# Editing a minibinder against an AraC effector-binding domain

The target is an AraC effector-binding domain-containing protein from Bacillales.

Target sequence: MTGTIVRLPEKHFIGMSFSGSFQTLIAGMPGHWGDFLKRQDEIAQVIEPTVRYDISDENRSFQMHTEYVAVEVENFAHIPQKMVGFTIPARTYAKFTHVGPMTQVQNTYTQLFQWLHAQGLQMDESALRLERYDERYIPSMHAADRVENTYEIFIPLLDK

Starting binder: SRVAELRARLRRLVLQVAERADERGPPPGAREALHVFYPIAVDEDASEEEVEAALRAIKDHFPDYLDE

Backbone model:
Amino acid sequence: MTGTIVRLPEKHFIGMSFSGSFQTLIAGMPGHWGDFLKRQDEIAQVIEPTVRYDISDENRSFQMHTEYVAVEVENFAHIPQKMVGFTIPARTYAKFTHVGPMTQVQNTYTQLFQWLHAQGLQMDESALRLERYDERYIPSMHAADRVENTYEIFIPLLDK
Amino acid sequence: SRVAELRARLRRLVLQVAERADERGPPPGAREALHVFYPIAVDEDASEEEVEAALRAIKDHFPDYLDE
């Protein structure tokens, strides 16, 4: 597996946030995507209507995790009830693509961190990791075992 | 049923990995992987083949987080 170094511009998001221990987030996960998919049409200023993000803030030191299921928007002129708006600054990522059954995502992550290490690159654990989903795989809607399932992983990089 | 028993086993393994990850820190990519396994474990419509594949995968990926 080979990554690509990319710089993403500043991005604005509207979506739903979920926080808790690792166990709490895992147990709630089947509902989180479903809840967002039911309400995503309430967001009017979406930049890419078929693209959704799972955005992760994992601070290992505190064992508190926050996940956002969100879409990129032009602005925060209207934020639906019980949703949040937030901004991720421009920064550099290593981009990787997963292709295959979703039960194989751990293999993808193992390989991407091996690739980062081989390149002398390091994840910035204080920054947000992005997972970008489009029509090739929609969590909660598409079967997880499809061999054509495809999505993109963006690992925020430490500046050396 | 057999598939219900397999789902219950998968659910127990997912929650065990998640508990051990809270105790020791998760390995890289663990949250994303368990995000896939847990929905299968609670899906009444999951096929026996899908659940068996998930059981094999969780054991292969997290051997240090599971009791034998």

Every structure and outcome here is a computer prediction, not a laboratory measurement.

## The binder's second helix

Problem 1. The binder's E32 rests against target Y109 and E131 and forms a salt bridge with R129. Does E to R at position 32 weaken predicted binding?

Solution. No, it strengthens it, and the edit is kept. R32 forms salt bridges with target D54, E67 and E131, hydrogen-bonds to Y133, and lies against V105 and Y109. The glutamate sat close to the like charge of E131, so a positive side chain probably suits this acidic cluster better.

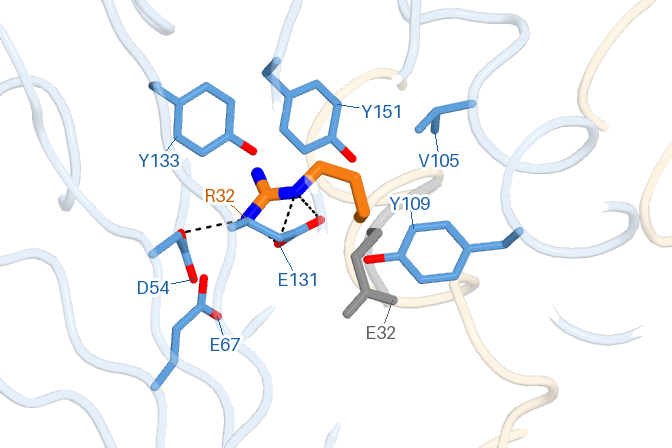
E to R at position 32, with the old side chain gray, the new one orange, and target residues including D54, E67, E131 and Y133 blue. Dashes in these pictures mark polar contacts in a single prediction; the discussion ignores those that don't recur across predictions.

Problem 2. The binder's L34 nestles against target F22 and I26. With L to I at position 34, is predicted binding better than, worse than, or the same as in the best design so far?

Solution. Far worse, so leucine stays. The variant cannot be placed reliably on the target. Isoleucine is similarly hydrophobic but branches nearer the backbone, which suggests that shape matters here.

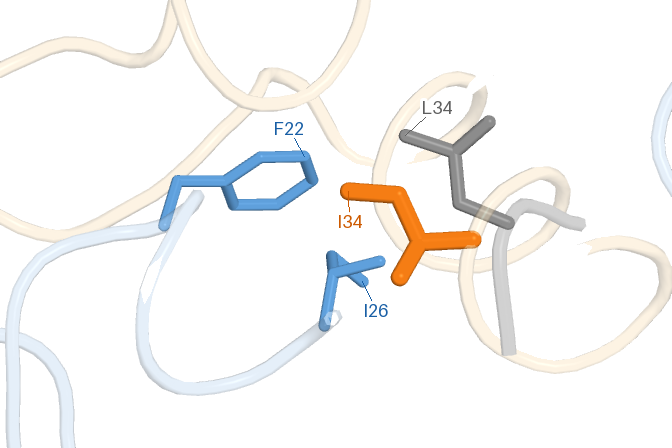
L to I at position 34, overlaid on the earlier pose, with target F22 and I26.

Problem 3. The binder's V36 contacts target M102 and T103. Up, down, or flat: how does V to Q at position 36 affect predicted binding?

Solution. Sharply down, and the edit is dropped. No dependable complex emerges. A longer, polar side chain may fit poorly against the target's methionine.

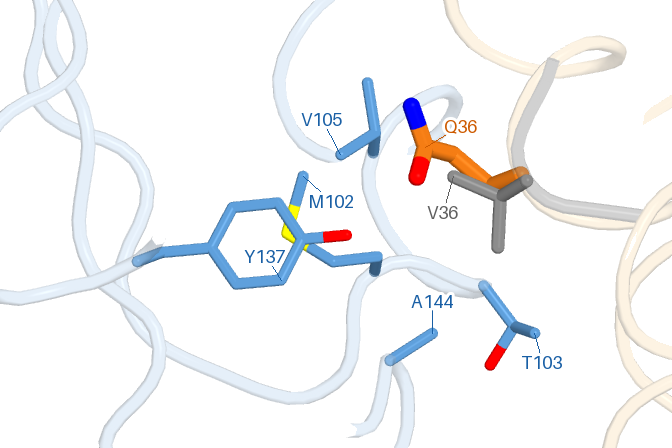
V to Q at position 36, with target M102, T103 and V105.

Problem 4. The binder's R32 pairs with target D54, E67 and E131. Does R to F at position 32 make a weaker predicted binder?

Solution. Yes, much weaker, so arginine remains. The binding arrangement becomes uncertain. Phenylalanine cannot form salt bridges and presumably leaves the acidic cluster without a partner.

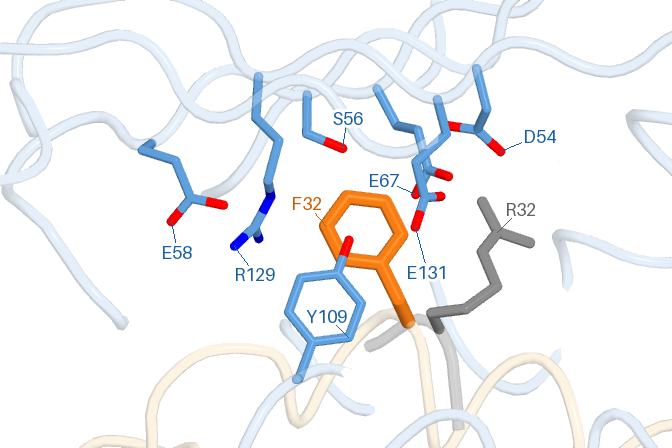
R to F at position 32, with target D54, E67, Y109 and E131.

Problem 5. The binder's R31 touches target F22, hydrogen-bonds to the D57 backbone and pairs with E67, though near the positive R129. Is R to H at position 31 predicted to be better, worse, or the same?

Solution. Worse, and it is set aside. H31 still touches F22 and hydrogen-bonds to E67, and binder A33 gains contact with target Q106. The salt bridge and backbone bond disappear, probably because histidine is shorter and mostly uncharged.

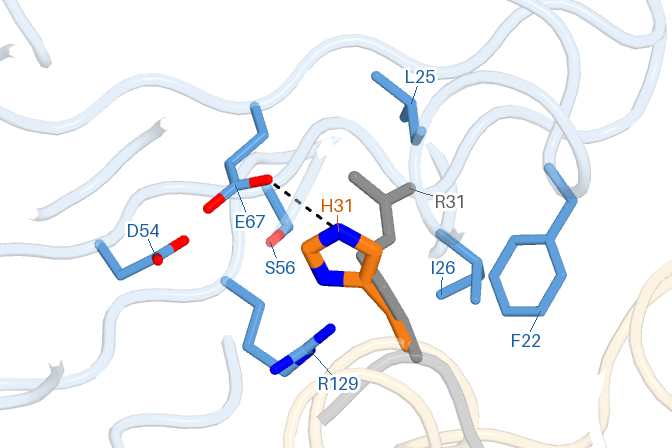
R to H at position 31, with target F22, E67 and R129.

Problem 6. The binder's P39 sits against target P30. Does P to G at position 39 move predicted binding up or down, or leave it flat?

Solution. Up, and the edit is carried forward. G39 only grazes P30. Binder A33 gains contact with target Q106, while binder E19 loses its packing and D22 a hydrogen bond with target Q23. These contacts do not explain the gain; removing proline may ease strain in the helix.

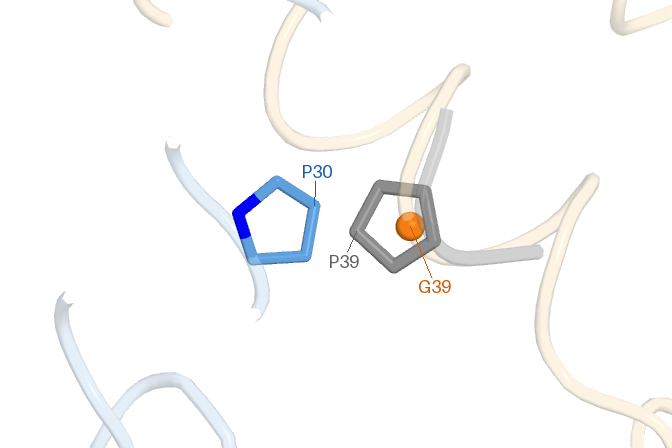
P to G at position 39, with target P30.

## The second helix and its neighbours

Problem 7. The binder's L34 contacts target F22 and I26, and its A57 brushes target T103. Do L to Q at position 34 and A to R at position 57 together weaken predicted binding?

Solution. Yes, greatly, and neither is kept. No trustworthy placement is found. A polar group on the hydrophobic patch is a plausible cause, but this trial cannot separate the edits.

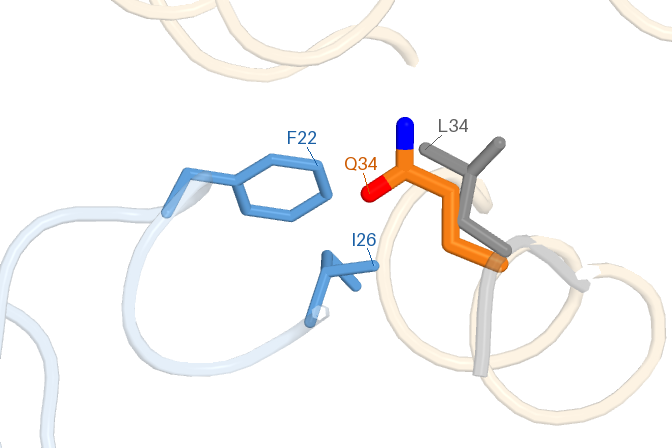
L to Q at position 34, overlaid on the earlier pose, with target F22 and I26.

Problem 8. The binder's R32 bridges the target's acidic cluster and hydrogen-bonds to Y133. Is predicted binding better, worse, or the same after R to M at position 32?

Solution. Far worse, so R32 stays. M32 retains only the contact with target V105. Binder R31 picks up a salt bridge with target D54, apparently without making up the loss. As with phenylalanine, hydrophobic bulk seems no substitute for positive charge.

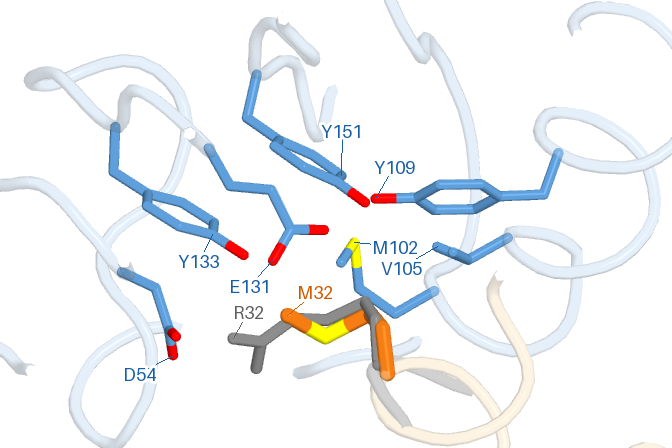
R to M at position 32, with target D54, V105, E131 and Y133.

Problem 9. In the binder's first helix, D22 touches target F22 and hydrogen-bonds to the F22 and Q23 backbone and, through its own backbone, to Q63. Up, down, or flat: what does D to E at position 22 do to predicted binding?

Solution. Up, giving a new best design so far. E22 keeps the F22 contact but loses those hydrogen bonds. Binder H35 also loses its bond to target E67, while binder R31 gains contact with target L25. The contacts offer no clear reason for the improvement.

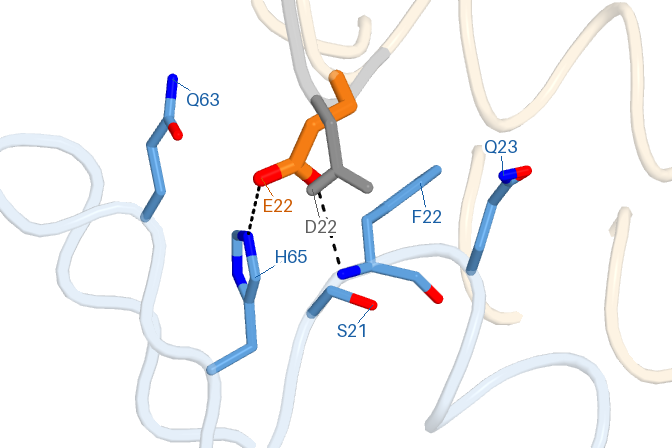
D to E at position 22, with target F22, Q23 and Q63.

Problem 10. The binder's L34 spans target F22 and I26. Is L to A at position 34 expected to weaken binding?

Solution. Yes, by a wide margin, and leucine is retained. A34 touches I26 but no longer reaches F22. Together with the earlier trials, this suggests that the patch needs leucine's reach as well as its shape.

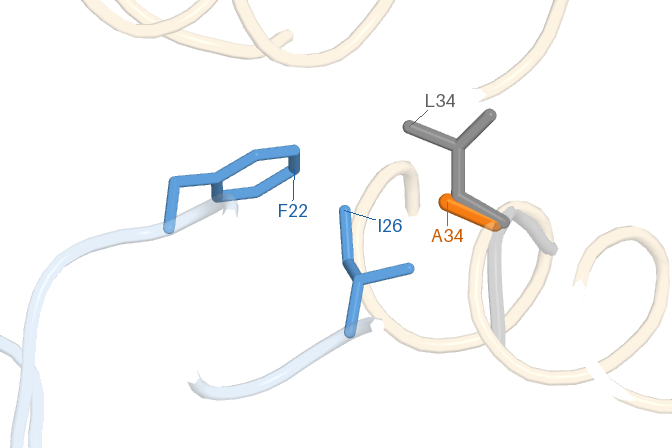
L to A at position 34, with target F22 and I26.

Problem 11. The binder's V14 skims target I26, and the backbone of its A30 hydrogen-bonds to target Q106. Is V to M at position 14 with A to N at position 30 predicted to be better, worse, or the same?

Solution. Far worse, and both are discarded. The modelled complex is too uncertain to read. Either larger side chain might crowd the interface or disturb the binder's fold.

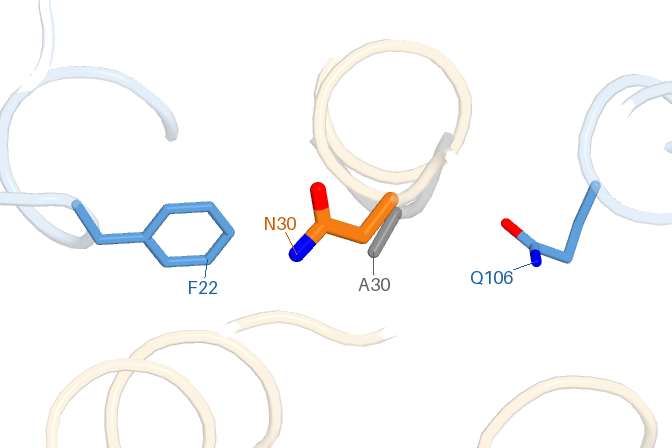
A to N at position 30, with target F22 and Q106.

Problem 12. The binder's G39 scarcely meets target P30. Is predicted binding up, down, or flat with G to N at position 39?

Solution. Steeply down, so glycine stays. N39 presses against P30, and binder I40 loses contact with target A144. Proline and asparagine both make fuller contact with P30 and both trail glycine, so bulk here may keep the helix from settling.

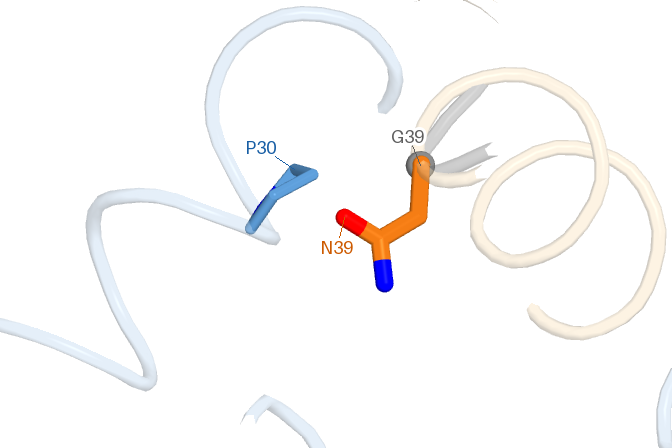
G to N at position 39, with target P30.

## The binder's connecting loop and third helix

Problem 13. The binder's G29 lightly touches target Q106 and Y109, and its E50 lies against the similarly charged target D145. Do G to P at position 29 and E to R at position 50 weaken predicted binding?

Solution. Yes, severely, and neither is adopted. Both new residues make only glancing contacts. Binder P26 leaves target F22, binder P28 loses its backbone bond to target Q106, and binder R32 leaves target Y109, although binder A21 gains a backbone bond to target R60. Proline may distort the loop, but the charge reversal is not tested alone.

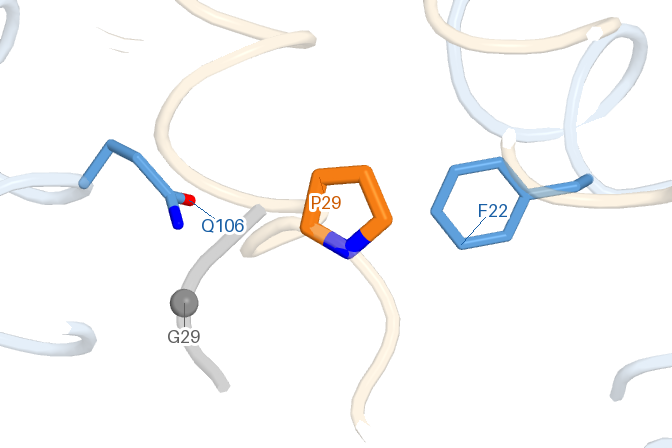
G to P at position 29, with the old binder overlaid on the new pose beside target F22 and Q106.

Problem 14. The binder's P26 leans on target F22. Is P to V at position 26 better, worse, or the same for predicted binding?

Solution. About the same, so proline remains. V26 also contacts F22, suggesting that either small nonpolar side chain serves.

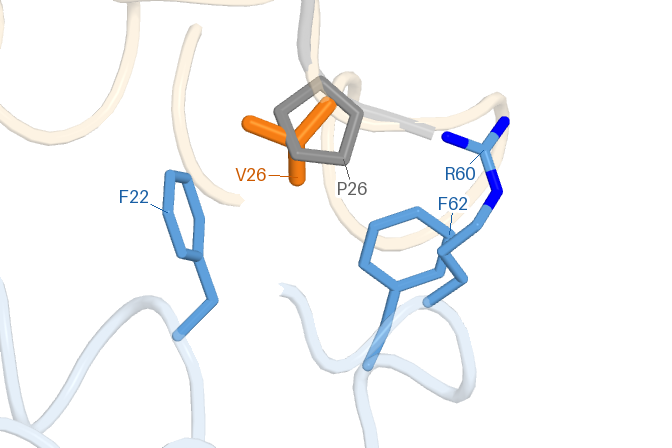
P to V at position 26, with target F22, R60 and F62.

Problem 15. The binder's P28 contacts target F113 and bonds through its backbone to Q106. Binder H61 touches target Q106 and N107 and hydrogen-bonds to the T103 backbone. Up, down, or flat: how do P to Q at position 28 and H to D at position 61 affect predicted binding?

Solution. Up, and both are kept. Q28 preserves the proline's contacts and adds target R60, while D61 keeps only Q106. The added contact may help, but neither edit can be credited alone.

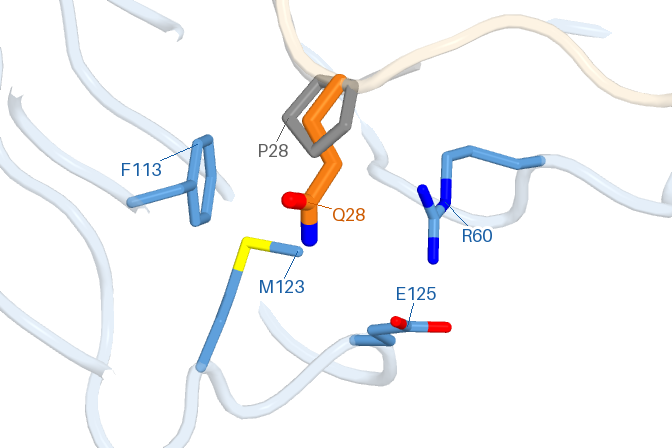
P to Q at position 28, with target R60, F113, M123 and E125.

Problem 16. The binder's G25 just reaches target R60. Does G to S at position 25 make predicted binding weaker?

Solution. Yes, weaker, so glycine is kept. S25 has no consistent target contact. Binder Q28 loses target R60 and binder R31 trades target L25 for I26, though binder E22 gains a bond to the target's F22 backbone. The loop may need a turn that glycine makes more easily.

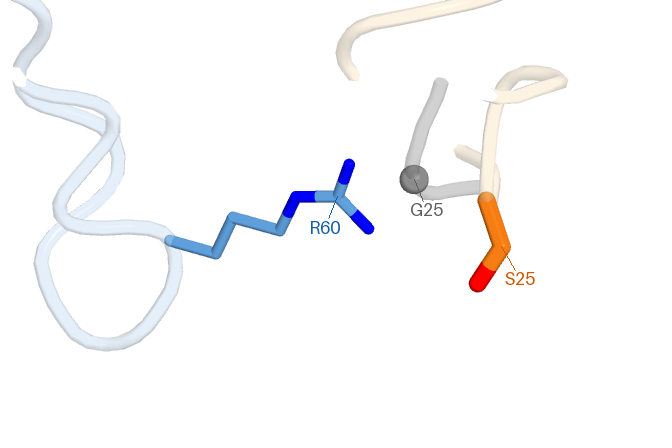
G to S at position 25, with target R60.

## The whole interface

The best design overall comes from trial 15 and is predicted to bind far better than the start. It carries E22, Q28, R32, G39 and D61.

Final binder: SRVAELRARLRRLVLQVAERAEERGPPQGARRALHVFYGIAVDEDASEEEVEAALRAIKDDFPDYLDE

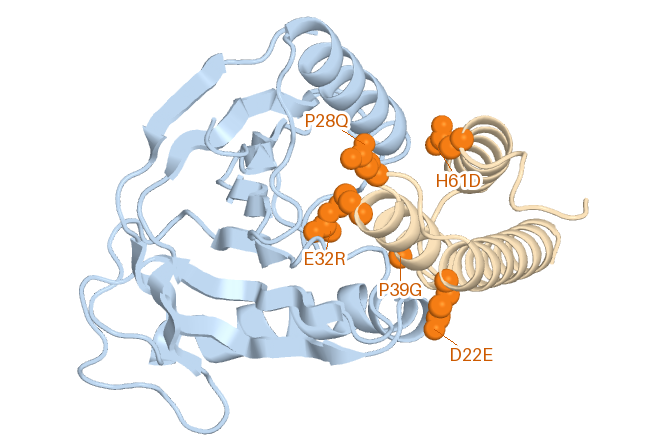
The final complex, with the target pale blue, the binder pale orange, and side chains that differ from the start as orange spheres.

The predictions favor an interface carried by the binder's second helix. They prefer arginine at position 32, facing target D54, E67 and E131, and another at 31, reaching E67. Beside these charges, they favor leucine at 34 against target F22 and I26, valine at 36 against target M102, and glycine at 39 opposite target P30.

Around that helix, they favor glutamate at 22, glycine at 25, proline or valine at 26, and glutamine at 28 together with aspartate at 61. They argue against acidic or hydrophobic residues at 32, histidine at 31, a smaller or differently branched residue at 34, glutamine at 36, and added bulk at 39.